# Substitutions in an antibody Fv against a glutamyl-tRNA reductase dimerisation domain protein

The binder covers a mostly helical surface where acidic side chains lie among leucines, other hydrophobic residues and histidines. This surface belongs to a bacterial tetrapyrrole biosynthesis glutamyl-tRNA reductase dimerisation domain-containing protein.

Target sequence: MSKLFFDQLLVLDEVEGEIKKIAKTREEKEELWGLVDEMVHHRVLGCVLDKLPRENHEEFLERFHAAPQDESLLDYLKEKIGDNIDELIRQEIGDLAFELLEDIRAEKK

Starting Fv: VH: QVQLVQSGAEVKKPGASVKVSCKASGYRFTYYTLNWVRQATGQGLEWMGWMIPKHGYTGYAQKFQGRVTMTRNTSISTAYMELSSLRSEDTAVYYCARAVLVRSGSHSYTKLVWGQGTTVTVSS VL: QSVLTQPPSVSAAPGQKVTISCSGSSSNIGSNFVYWYQQLPGTAPKLLIYSNSDRASGIPDRFSGSKSGTSATLGITGLQTGDEADYYCGTMGYYIYSGPVFGGGTKLTVL

This is the structural model for those sequences.
Amino acid sequence: MSKLFFDQLLVLDEVEGEIKKIAKTREEKEELWGLVDEMVHHRVLGCVLDKLPRENHEEFLERFHAAPQDESLLDYLKEKIGDNIDELIRQEIGDLAFELLEDIRAEKK
Amino acid sequence: QVQLVQSGAEVKKPGASVKVSCKASGYRFTYYTLNWVRQATGQGLEWMGWMIPKHGYTGYAQKFQGRVTMTRNTSISTAYMELSSLRSEDTAVYYCARAVLVRSGSHSYTKLVWGQGTTVTVSS
Amino acid sequence: QSVLTQPPSVSAAPGQKVTISCSGSSSNIGSNFVYWYQQLPGTAPKLLIYSNSDRASGIPDRFSGSKSGTSATLGITGLQTGDEADYYCGTMGYYIYSGPVFGGGTKLTVL
């Protein structure tokens, strides 16, 4: 997983555990984590941009591109969106984790 | 099973627009990013962009910025790609595609599941 | 102008071996897993190789892949007439500013 400004909000331990059960090699594990990383990035980014006023999108995206791990981005979002952005991100990640666990536990051919 | 079913072939004149649909089934449509890829006759695959169904955000390849719009209607699990100001070089098969997790025997990996393709012909 | 460079065509006789090269840069092949696809006429691409060198389900071991630096290679041994197809390399883009990147394709003729 890439280091991100919202890492302290992540709860993906069950997803990691399930990936370890089904991935036979390190390469397969890294492949599956690549999909998870994409989903986390896109889902949280979509959630944030949906709430962030449009005039703030450019500044946020520039800062995120330059330093995606910078925790001050969360402070910026709280200022522009409101203090509940932590909970919105937690909810989005929780929904994602639940969806991923359903998919991983189901056999797919 | 994941299935992506696209709208039928289109014939357009230069300068017109085309809108291709991609109806998803076998999974929760909002869970996964959709990609659009095209292939001109006798040429390679060309990624056009991605669209996040839950929120509707997109990332377009630079070549198509300003001409492509990717949207969706989540109530009918359908994605759309619209390409405007068509030229003869836009003649291609257009695909929607989604990454899926594959478990087969002792292997687990990701692959793209492709729609059947939509032929768009641009001719005067 | 594909982002990844492949030879336009290769050919060999049945039973022989062929390799198909794929050349890119540090921002694509150098930083990402390489995939190889087979495309038969009139069909969508079929995954052959994922994660640089691993065969997808159902792909025989005469197909192989490798990656070194910013280049990748698909190898096919024991060529059969049914292997006549277009072959593409690609990377699966997981970055929010880009997506899958593909080569221009290589037409394999089995003579």

All structures and binding effects here are computed rather than measured. Residues are numbered sequentially along each chain. Each variant is compared with the baseline, the best design up to that point.

## 1. Heavy H55L

Heavy H55, in CDR-H2, lies against target G46 and C47 and hydrogen-bonds to E92. With leucine here, the predicted interaction loses strength against the baseline, so histidine stays. The variant cannot be placed reliably on the target, but leucine's inability to hydrogen-bond is a plausible cause.

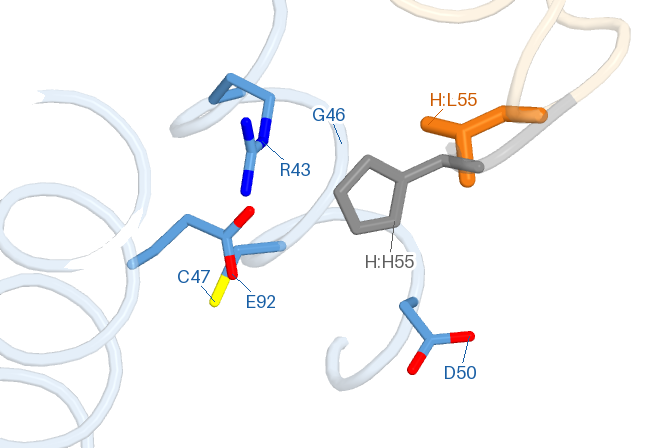
Heavy H55L, with the old side chain in gray, the new one in orange, and target R43, G46, C47, D50 and E92 in blue. Here and below, any dashes link polar atoms that lie close in one sampled model; a bond that most other predictions lack is treated as absent in the text.

## 2. Light Y50L

Light Y50, a framework residue, hydrogen-bonds to target E28. Should Y50L be adopted, the target is expected to be held more weakly, so the baseline stands. The new geometry is uncertain, though leucine has no hydroxyl to offer the carboxylate, which may account for the loss.

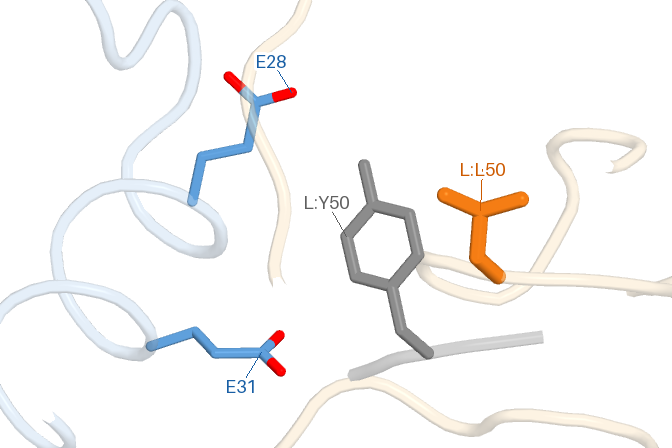
Light Y50L beside target E28 and E31.

## 3. Heavy L101Y

Heavy L101, in CDR-H3, rests against target L32. Carrying L101Y, the Fv is predicted to bind worse than the baseline, and leucine is retained. No dependable structure emerges; a larger ring with a polar tip may fit this hydrophobic spot poorly.

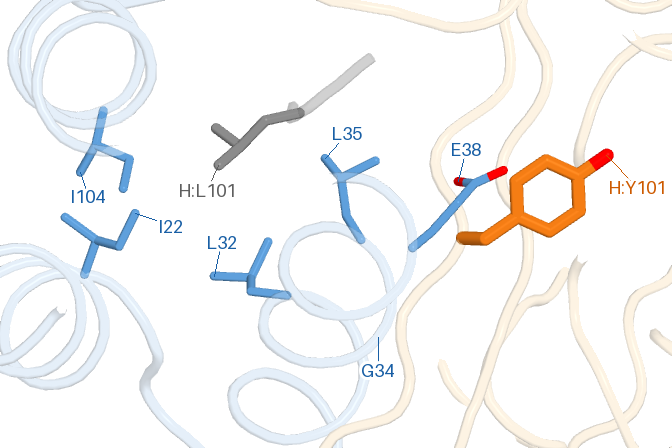
Heavy L101Y laid onto the baseline pose, with target I22, L32, L35, E38 and I104.

## 4. Light Y97F

Light Y97, in CDR-L3, leans on target H65. Taken on its own, Y97F appears to favor binding in the model, and it enters the baseline. Phenylalanine keeps the contact with target H65 and also meets F64. Removing the hydroxyl probably lets the ring settle better against this aromatic patch.

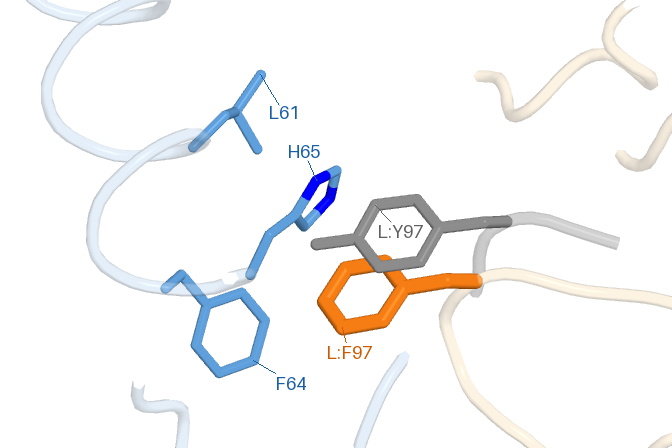
Light Y97F with target L61, F64 and H65.

## 5. Heavy R28H

Heavy R28, in CDR-H1, has no consistent contact with the target. R28H likely makes a far poorer binder than the baseline, according to the prediction, and is dropped. The variant's placement is unreliable, and the contacts do not explain the loss. Arginine's positive charge might help at a distance from this acidic surface.

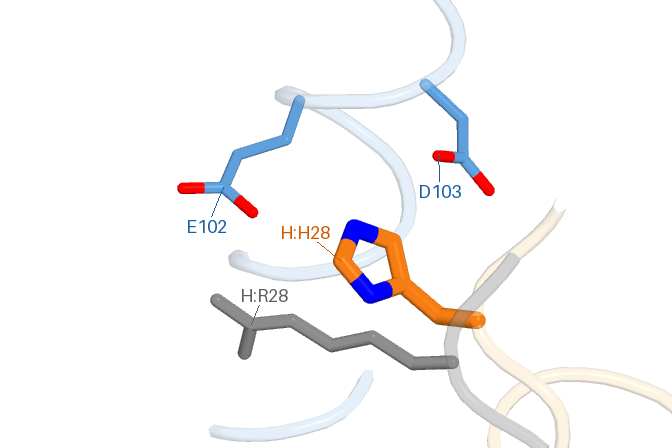
Heavy R28H with target E102 and D103.

## 6. Heavy Y32L

Heavy Y32, in CDR-H1, sits against target M39 and hydrogen-bonds to D103. What Y32L does is sharply reduce predicted binding, so tyrosine remains. The model finds no trustworthy arrangement for the complex. Leucine is hydrophobic but lacks both ring and hydroxyl, and either may matter.

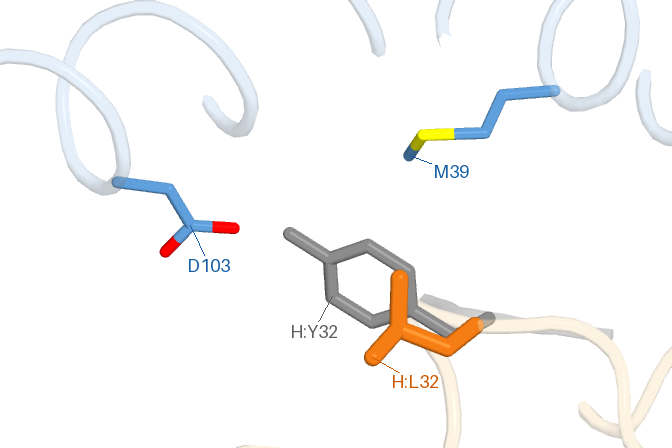
Heavy Y32L laid onto the baseline pose, with target M39 and D103.

## 7. Heavy Y31T

Heavy Y31, in CDR-H1, lies along target E99 and hydrogen-bonds to it. The modelled interaction of the Y31T variant gains a great deal of strength over the baseline, and the substitution is carried forward with light Y97F.

Threonine preserves the hydrogen bond with a much smaller side chain. Heavy R28 now forms a salt bridge with target E102, heavy Y32 reaches target L100, and heavy K54 touches target R43, while heavy R103 loses a hydrogen bond to the backbone of target I104. The reduced bulk may allow neighboring residues to seat more closely.

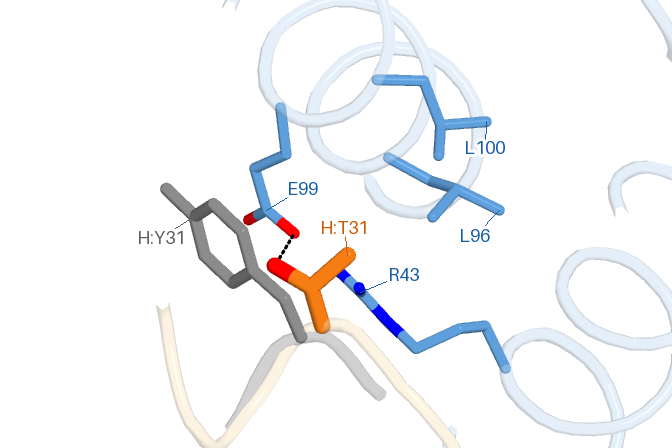
Heavy Y31T among target R43, L96, E99 and L100.

## 8. Heavy T33Y

Heavy T33, in CDR-H1, both touches and hydrogen-bonds to target H42. With T33Y, the target is predicted to be held far more weakly, so threonine is kept.

Tyrosine still touches target H42, but its hydrogen bond goes to E38. Nearby, the backbone of heavy T31 gains a hydrogen bond to target R43, whereas heavy H55 loses one to target D50 and heavy K54 loses its packing with target R43. The large ring probably disturbs the close fit around the target histidine, and the new bonds seem not to compensate.

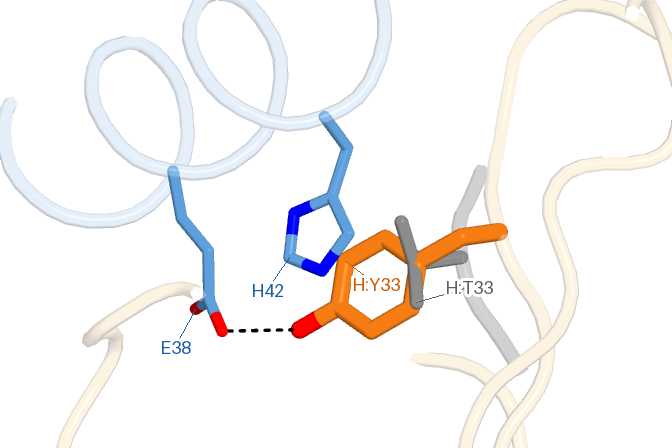
Heavy T33Y beside target E38 and H42.

## 9. Heavy Y32M

Heavy Y32 now nestles against target M39, L100 and D103, still hydrogen-bonding to D103. Carrying Y32M, the Fv is computed to bind far worse, and the baseline is unchanged. Its binding position is unresolved, but a flexible nonpolar chain presumably cannot replace a flat ring with a hydrogen-bonding tip.

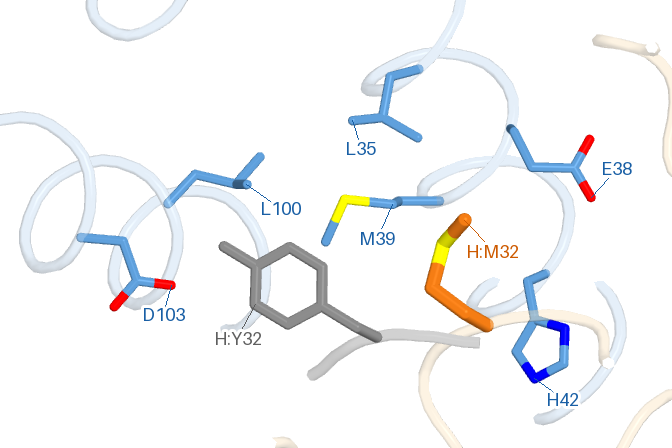
Heavy Y32M with target L35, E38, M39, H42, L100 and D103.

## 10. Heavy A99R

Heavy A99, in CDR-H3, only grazes target L35. By itself, A99R appears to favor predicted binding, and it joins the baseline.

Arginine lies against target L35 and forms a salt bridge with E38. Its long aliphatic stem and charged tip suit a hydrophobic residue next to an acidic one. These gains seem to outweigh the loss of heavy H55's hydrogen bond to target D50 and heavy H107's contact with target E28.

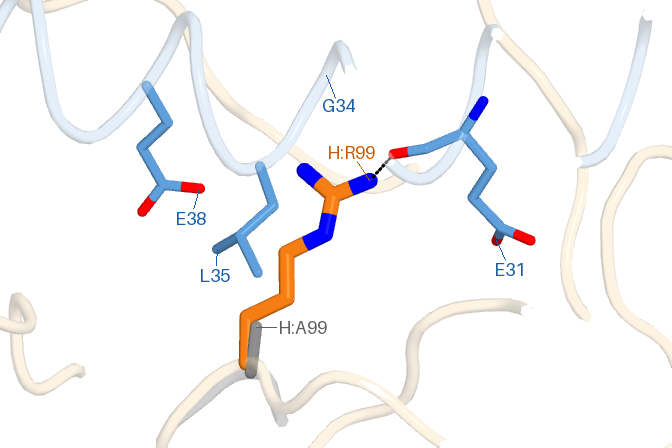
Heavy A99R with target E31, G34, L35 and E38.

## 11. Heavy H55F

In this baseline, heavy H55 touches target G46 and hydrogen-bonds to E92. H55F likely gives a much poorer binder, by the model's estimate, and is set aside. Its contacts cannot be assigned with confidence. Neither phenylalanine nor leucine can hydrogen-bond to target E92, which suggests that histidine's polarity matters and a ring alone is insufficient.

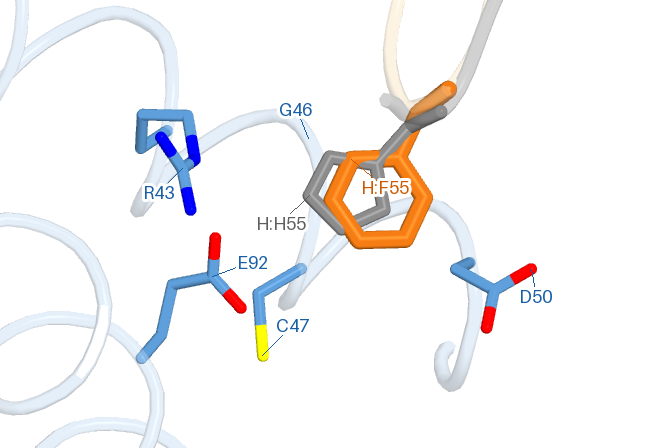
Heavy H55F near target R43, G46, C47, D50 and E92.

## 12. Heavy L101N

Heavy L101 now sits among target I22, L32 and I104. The effect of L101N is to cut predicted binding steeply, so leucine stays. The bound structure is uncertain, but a polar amide is probably costly in this hydrophobic cluster. Together with the tyrosine variant, this points to a preference for a medium-sized nonpolar side chain.

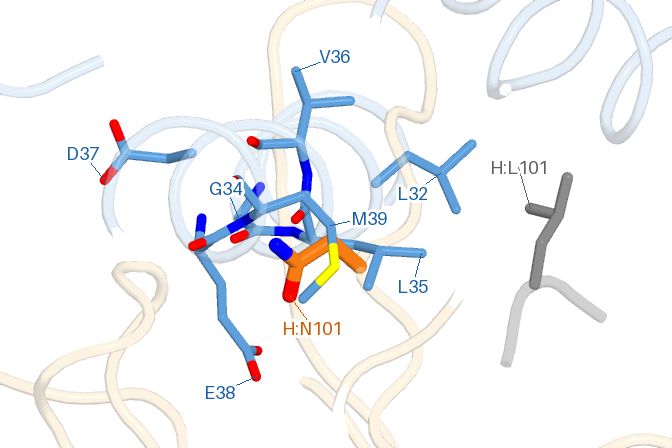
Heavy L101N laid onto the baseline pose, with target L32 and G34 through M39.

## 13. Heavy Y32M with heavy R99 present

Methionine again replaces heavy Y32, which contacts target M39 and L100 and hydrogen-bonds to D103. The computed interaction loses much of its strength against the baseline, and the substitution is not kept.

Methionine merely brushes target H42. Light Y94 gains contact with target H41, but heavy T110 leaves target L32 and light Y50 loses its hydrogen bond to target E28. The added arginine apparently cannot make up for the missing tyrosine.

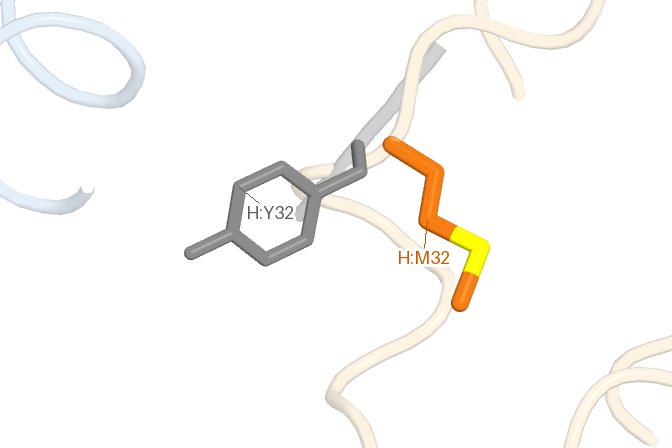
Heavy Y32M with the baseline laid onto the new pose, where no target residue is close enough to be drawn.

## 14. Heavy Y32H

Histidine replaces the same tyrosine, with its packing against target M39 and L100 and its hydrogen bond to D103. Should Y32H be adopted, the target is expected to be held far more weakly, so the baseline stands.

The Fv shifts, leaving histidine in only glancing contact with target L35, E38 and H42. CDR-H3 finds new contacts at target E30 and D37, while heavy R28 loses its salt bridge and heavy T31 its hydrogen bond. Histidine is aromatic and polar but shorter than tyrosine, so the position probably needs ring, reach and hydroxyl together.

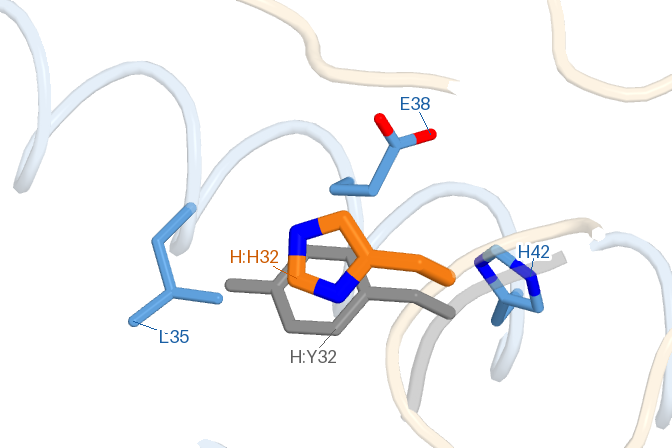
Heavy Y32H with the baseline laid onto the new pose, showing target L35, E38 and H42.

## The best design and what the target favors

The highest-ranked design carries light Y97F, heavy Y31T and heavy A99R. It is predicted to bind far better than the start, and its interface is modelled with confidence.

Final Fv: VH: QVQLVQSGAEVKKPGASVKVSCKASGYRFTTYTLNWVRQATGQGLEWMGWMIPKHGYTGYAQKFQGRVTMTRNTSISTAYMELSSLRSEDTAVYYCARRVLVRSGSHSYTKLVWGQGTTVTVSS VL: QSVLTQPPSVSAAPGQKVTISCSGSSSNIGSNFVYWYQQLPGTAPKLLIYSNSDRASGIPDRFSGSKSGTSATLGITGLQTGDEADYYCGTMGYYIFSGPVFGGGTKLTVL

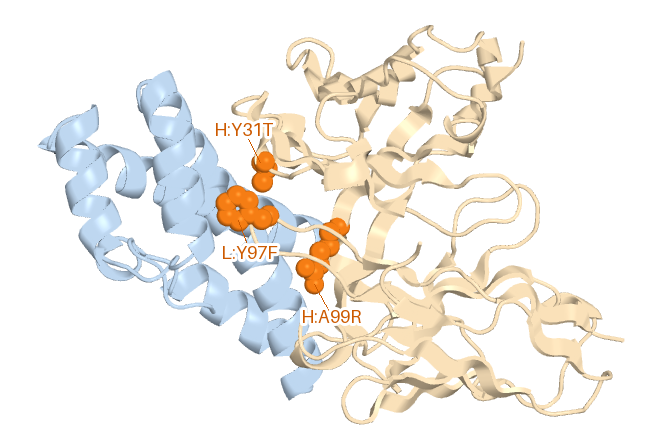
The final complex, with the target in pale blue, the Fv in pale orange, and the side chains from light Y97F, heavy Y31T and heavy A99R as orange spheres.

The predictions favor hydrogen-bond donors and positive charges facing the target's acidic residues. Tyrosine is strongly preferred at heavy 32, where it spans target M39, L100 and D103. Heavy H55 pairs with target E92, light Y50 with target E28, and the arginines at heavy 28 and 99 with target E102 and E38, respectively. Compact threonines suit heavy 31 and 33, facing target E99 and H42.

At the hydrophobic patches, the predictions favor leucine at heavy 101 against target I22, L32 and I104, and phenylalanine at light 97 against target L61, F64 and H65. They disfavor bulky tyrosine at heavy 31, 33 or 101, a polar amide at heavy 101, histidine at heavy 28, nonpolar replacements at heavy 55 or light 50, and every replacement tried for heavy Y32.